User: An arginine on a helix of the bacterial antitoxin HipB sits among acidic side chains of a designed minibinder. What are the sequences?

HipB target: MRLHADTPQQLAAVLRGRRLSAELTQREAGSKVGLLQKTVSSLETDPSGSSIASLYKLLSALQLRLVLEPNEAPADDPQSPEW

Starting binder: SAAAVDAAAKKVVAKMKETPNSAEVLDFMDNIVSENDIDPEAVYARIKKLVRGSPRLSERLSRMKPRIMDMAREFARDRARDRDRDRDRDRDHD

In silico complex, binder last:
């Protein structure tokens, strides 16, 4: 299953939802990867002020990977534009 | 202080009533005790008294107890680490 996070606010919500589904507190998740509870809280509220390094650490703690997907529709998109 | 412990405990009980998700409650508690330098074990003892009249909240608190004690252990480690750093204060007082 892919999780979509097109804005910082969506990213924060996805991270929080994933962590709560795993039944982890912010401190427990952060302890796995050396993040302070406060840093995890910031990522799950407003990640705009947080470092990319901290984001990758939290992703690792939640067993997520970051995938960059092109905006171009693949050939199998049933709503492909006219060509 | 006892007043700070009581205030924190009342806020955590209100959070327990707001959400069934124990990780959310534990996060909320952790934030309060960390920001105000309050012993999580003391807050737990006060919460236990506050929810005594509700079997459902008392049972839920009992299930959270091991994780609250883990929080208290981490709290104690953080304080010990901070005190070690403060022992270098000779340079800071100069």
């Amino acid at each position: 299953m892919r999780l979509h996070a097109d804005t910082p606010q969506q990213l924060a919500a996805v991270l929080r939802g994933r962590r709560l589904s795993a039944e982890l507190t912010q401190r427990e998740a952060g302890s796995k990867v050396g993040l302070l509870q406060k840093t995890v809280s910031s990522l799950e509220t407003d990640p705009s002020g947080s470092s990319i390094a901290s984001l990758y650490k939290l992703l690792s703690a939640l067993q997520l990977r970051l995938v960059l997907e092109p905006n171009e529709a693949p050939a199998d998109d049933p709503q492909s534009p006219e060509w | 202080s006892a007043a700070a412990v009581d205030a924190a405990a009342k806020k955590v009980v209100a959070k327990m009533k707001e959400t069934p998700n124990s990780a959310e409650v534990l996060d909320f508690m952790d934030n309060i005790v960390s920001e105000n330098d309050i012993d999580p074990e003391a807050v737990y003892a006060r919460i236990k008294k506050l929810v005594r009249g509700s079997p459902r909240l008392s049972e839920r608190l009992s299930r959270m107890k091991p994780r609250i004690m883990d929080m208290a252990r981490e709290f104690a480690r953080d304080r010990a680490r901070d005190r070690d750093r403060d022992r270098d204060r000779d340079r800071d007082h100069d």

Model: That arginine is target R27, met by binder D30, E74 and D78. Nearby, the binder's second helix lies against the target loop E23, L24 and T25. All structures and outcomes here are computed, not measured.

User: What does binder A23→D do?

Model: It is expected to reduce affinity sharply. A23, in the second helix, rests against target E23 and L24, and with aspartate no reliable binding mode emerges. A larger, negative side chain probably fits poorly beside that glutamate.

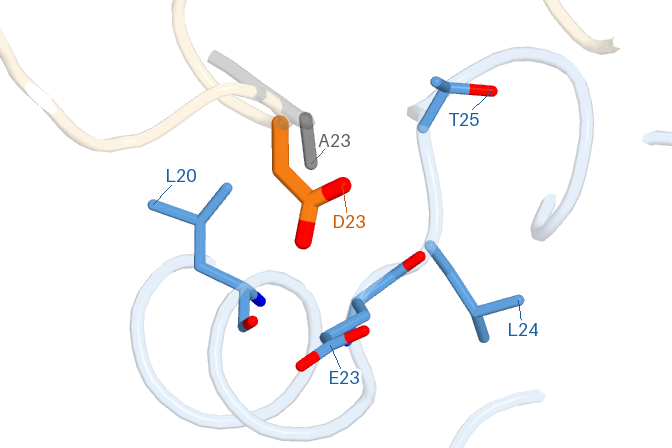
A23→D overlaid on the earlier pose near target L20, E23, L24 and T25, with the old side chain gray, the new one orange and target residues blue. Throughout, dashed lines are the polar contacts of just the one model drawn; a bond that most other predictions lack is treated as absent in the text.

User: And F75→N, in the fourth helix?

Model: Predicted binding is improved, making this the best design so far. Neither side chain contacts the target consistently in this comparison, so the contacts leave the gain unexplained.

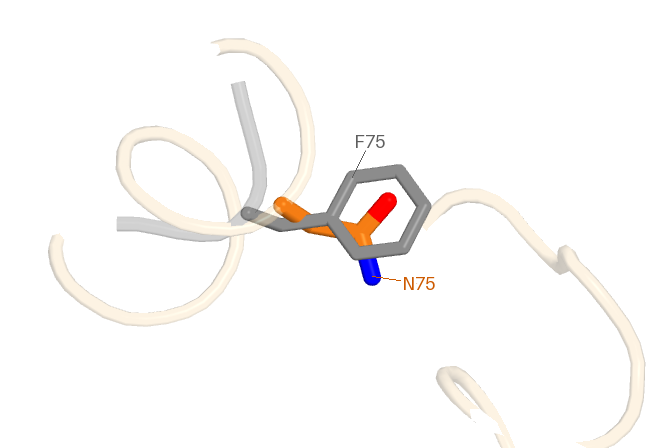
F75→N, with no target residue close enough to draw.

User: What about E24→D/E74→D?

Model: This candidate is predicted to bind far worse. Binder E24 forms a salt bridge with target R16 and lies against L20, while E74 leans on target R27. The aspartates keep the charge but yield no dependable complex, suggesting that reach matters at one or both positions.

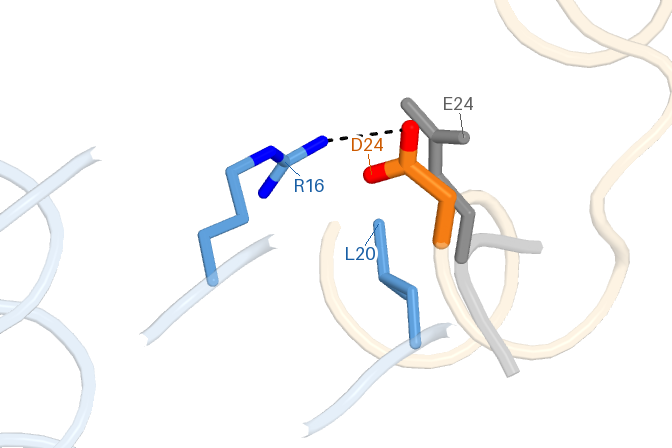
E24→D beside target R16 and L20.

User: How does N21→R/S34→D/E41→I/M71→Y fare?

Model: It is predicted to destabilize the complex. Binder R21, in a loop, keeps asparagine's hydrogen bond to the target L20 backbone and adds packing there. Y71 newly meets target R27, position 34 loses its faint touch on that arginine, and 41 stays out of contact. Added contacts do not guarantee a gain, and no single substitution can be blamed.

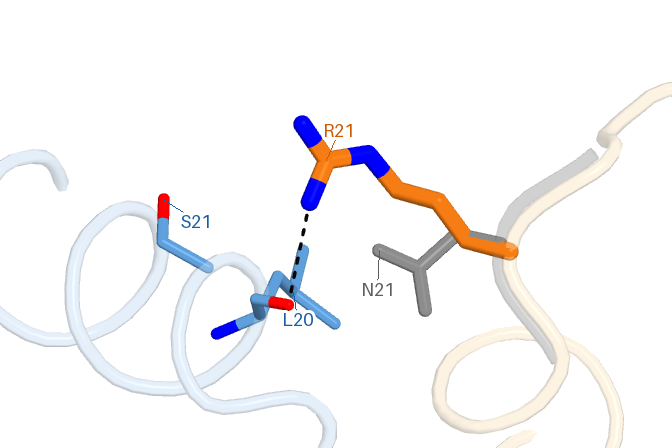
N21→R beside target L20 and S21.

User: What happens with D27→H/D30→W/N31→S/E74→K?

Model: Predicted binding is greatly reduced, with no credible docking. Binder D27 normally pairs with target R19, nestles against T25 and Q26, and hydrogen-bonds to the Q26 backbone. D30 and E74 meet target R27, and N31 hydrogen-bonds to Q37. Removing these acids and adding a lysine plausibly spoils the match to the target's arginines.

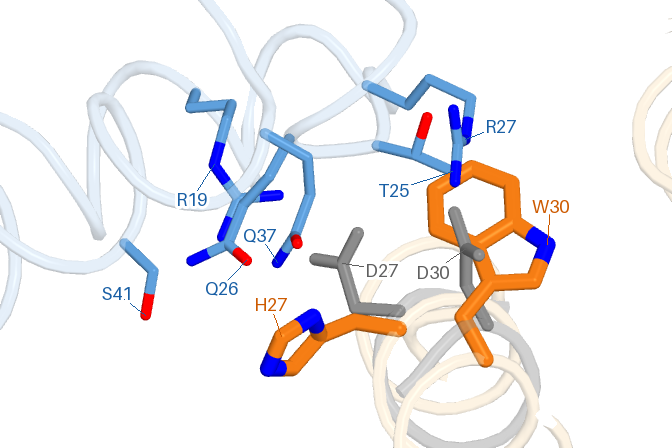
D27→H/D30→W overlaid on the earlier pose near target R19, T25, Q26, R27 and Q37.

User: And L26→H?

Model: The candidate is predicted to bind much worse. Binder L26 presses on target T25 from the second helix, whereas histidine leaves the placement uncertain. A polar ring is probably a poor stand-in for an aliphatic chain here.

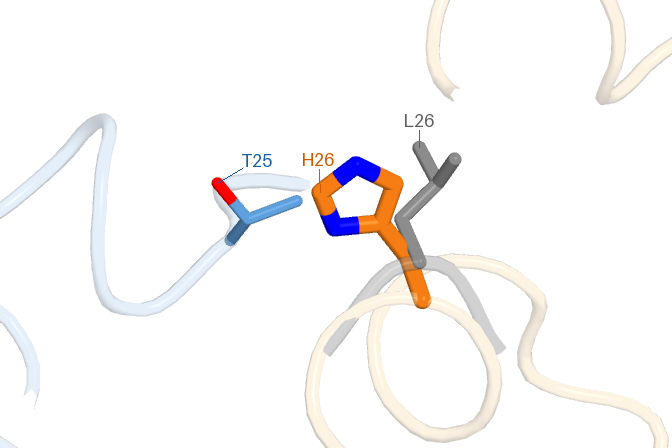
L26→H beside target T25.

User: What comes of T19→S/D30→E/S58→A/S62→E?

Model: Together they are expected to enhance affinity, and they join F75→N in the best design so far. Binder E30 retains aspartate's salt bridge and packing with target R27, while the other positions make no lasting contact. Glutamate's extra length may help, but its share cannot be separated.

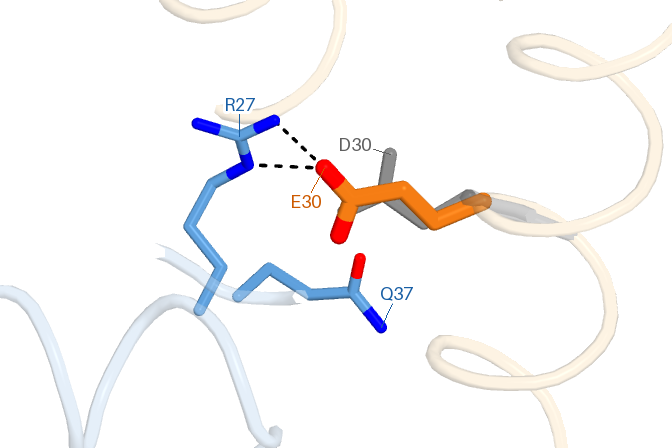
D30→E beside target R27 and Q37.

User: How about L26→T/R67→G/N75→D/D90→H?

Model: Predicted binding is reduced. Glycine gives up binder R67's salt bridge to target E28 and hydrogen bond to the E23 backbone. D75 also drops a hydrogen bond that N75 now makes to target R27. T26 still meets target T25, position 90 stays out of contact, and the binder shifts, bringing E30 against target Q37. Losing R67 is a plausible cause, though not an isolated one.

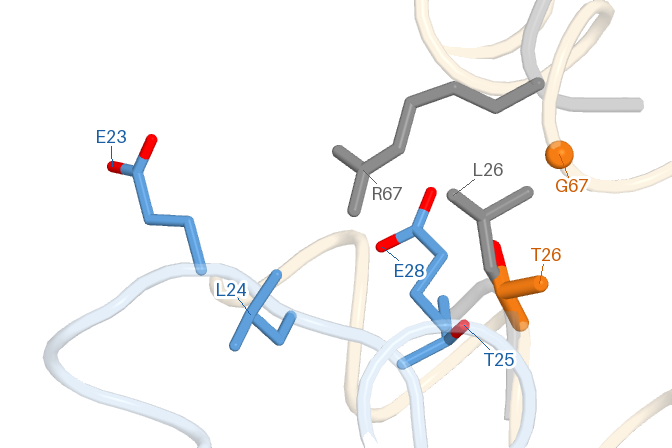
R67→G/L26→T near target E23, L24, T25 and E28.

User: What does E30→K/N31→S do?

Model: It is predicted to destabilize the complex severely, and no convincing arrangement remains. Lysine replaces an acid paired with target R27, so repulsion is a likely factor. Serine also replaces the asparagine that reaches target Q37.

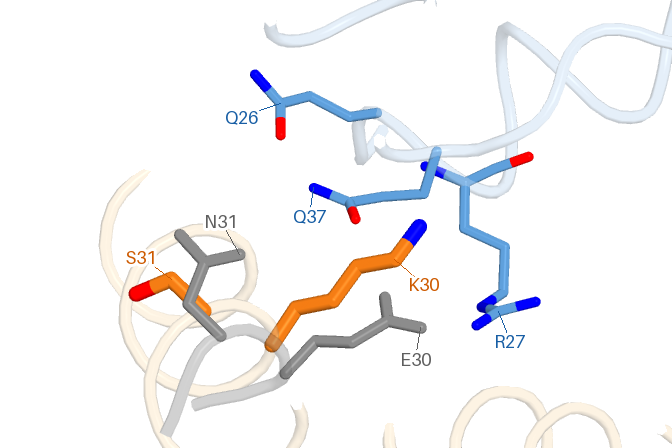
E30→K/N31→S overlaid on the earlier pose near target Q26, R27 and Q37.

User: And N31→S/E74→Q?

Model: This pair is predicted to bind worse. The binder moves and S31 loses the hydrogen bond to target Q37, while Q74 still lies against target R27 without glutamate's charge. Either could cost something. The milder decline suggests that N31→S alone does not account for the previous candidate's collapse.

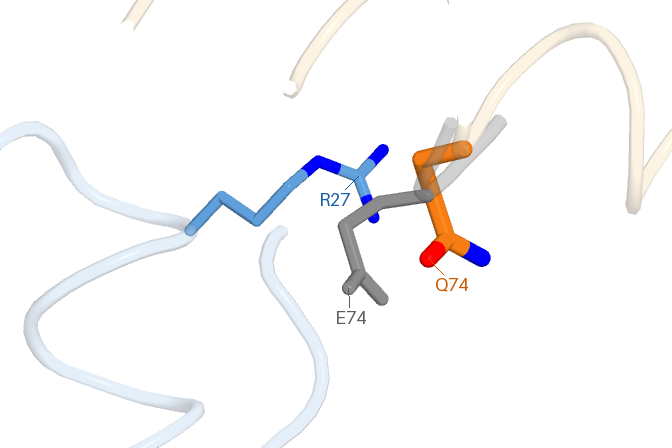
E74→Q beside target R27.

User: What about A23→T/D27→E?

Model: A large reduction in affinity is expected, with no trustworthy pose. Binder A23 fits against target E23, L24 and T25, and D27 engages R19, T25 and Q26. Both side chains grow, which may crowd this closely fitted stretch even though the charge is preserved.

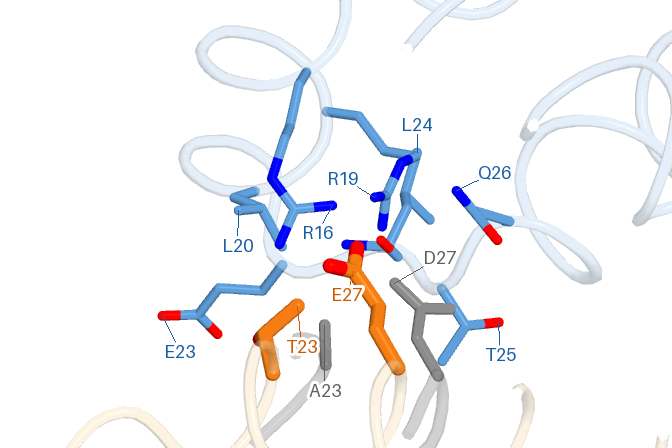
D27→E/A23→T overlaid on the earlier pose near target R19 and E23 through Q26.

User: How does A23→V/E24→N compare?

Model: Predicted binding is heavily reduced. Valine touches target L20, E23 and T25 but no longer L24, and N24 offers target R16 a hydrogen bond in place of a salt bridge. The binder shifts, and its N21 loses hold of target L20. Extra bulk, lost charge or both may be responsible.

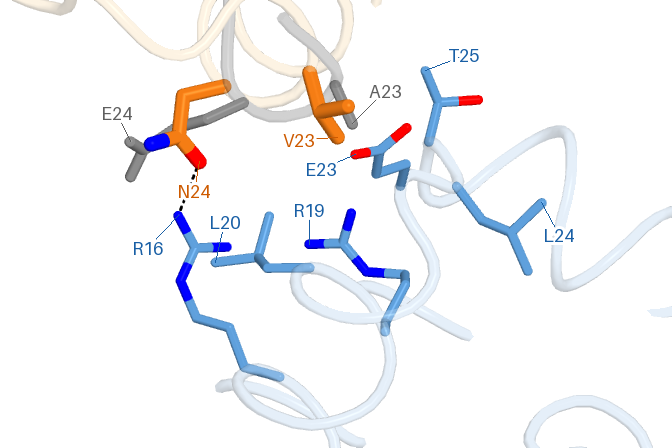
A23→V/E24→N near target R16, L20, E23, L24 and T25.

User: What happens with A4→S/L26→I?

Model: The pair is predicted to stabilize the complex and is carried into the best design so far. Isoleucine keeps leucine's contact with target T25, and the pose adjusts so that binder E30 meets target Q37. Position 4, in the first helix, has no persistent contact. Isoleucine's shape is thus the likelier explanation, although it never appears as a lone substitution.

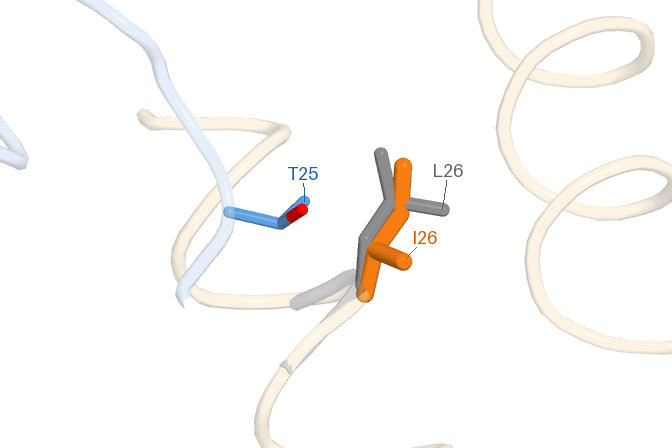
L26→I beside target T25.

User: And E24→Q/I26→N?

Model: These are expected to reduce affinity drastically, leaving no well-defined complex. Glutamine removes the charge facing target R16, and asparagine puts a polar group where isoleucine meets target T25. Both could undermine the second helix's grip.

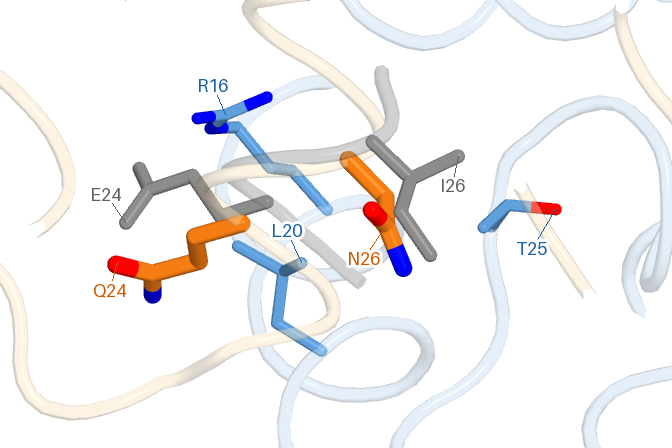
E24→Q/I26→N overlaid on the earlier pose near target R16, L20 and T25.

User: What does S34→D/N75→R do?

Model: This candidate is predicted to bind better and becomes the best design so far. Binder D34 gains a glancing contact with target Q37, and R75 only brushes target R27, as N75 does just before the change. Such light contacts do not explain the gain. S34→D also appears in an earlier, poorer combination, so its own effect is unresolved.

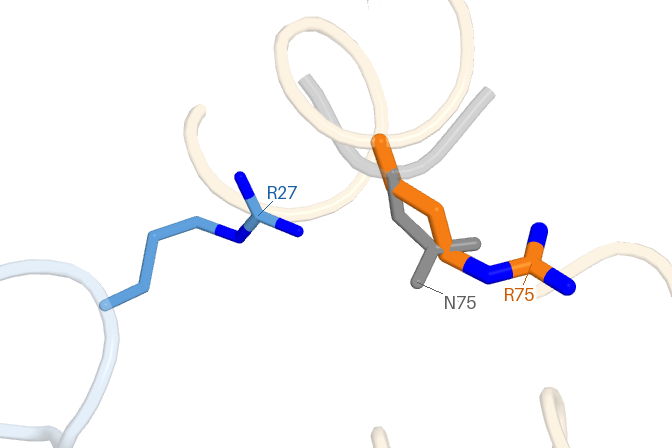
N75→R beside target R27.

User: And I26→Q?

Model: Predicted binding is strongly reduced. Glutamine still lies against target T25, so contact alone is evidently insufficient. As with histidine, the likely problem is polarity where a hydrophobic side chain fits.

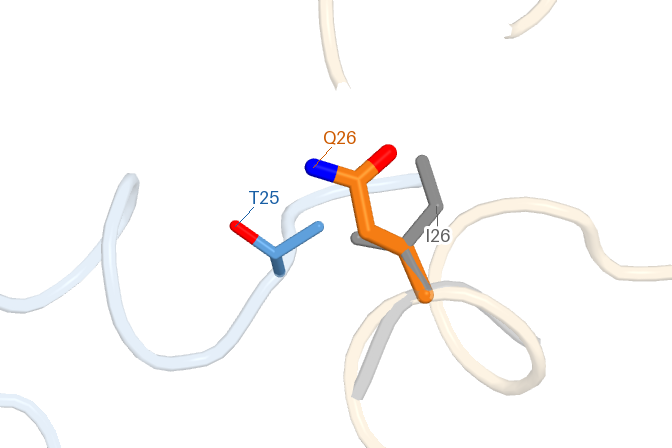
I26→Q beside target T25.

User: Which design comes out best overall?

Model: The one carrying A4→S/T19→S/L26→I/D30→E/S34→D/S58→A/S62→E/F75→R. It is predicted to bind far better than the start, with a confidently modelled interface.

Final binder: SAASVDAAAKKVVAKMKESPNSAEVIDFMENIVDENDIDPEAVYARIKKLVRGSPRLAERLERMKPRIMDMARERARDRARDRDRDRDRDRDHD

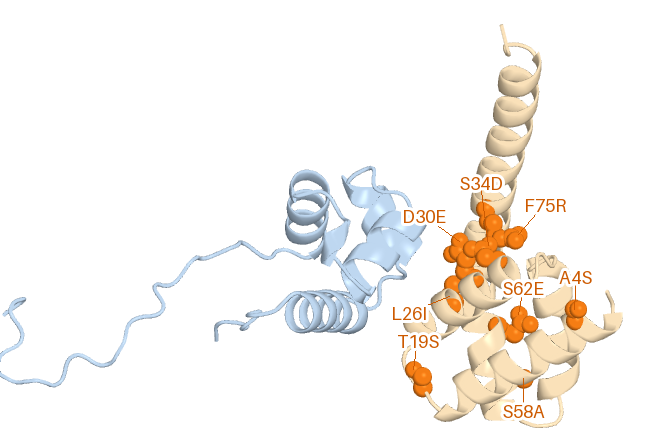
The final complex, with the target pale blue, the binder pale orange and side chains that differ from the start as orange spheres.

User: What does this target want from a binder?

Model: The predictions favor acids facing its arginines: binder E24 at target R16, D27 at R19, and E30 and D78 at R27, with E74 alongside. Against the target loop, they favor a small alanine at binder position 23 and an aliphatic residue, isoleucine or leucine, at 26. Binder R67 complements target E28 and the E23 backbone, while N21 holds the L20 backbone.

The clearest things to avoid, from single substitutions, are aspartate at binder 23 and histidine or glutamine at 26. Combined substitutions also argue against enlarging 23, removing R67, placing lysine at 30 or 74, and neutralizing or resizing the acids at 24, 27 and 74. Even a swap that preserves charge needs to suit the available space.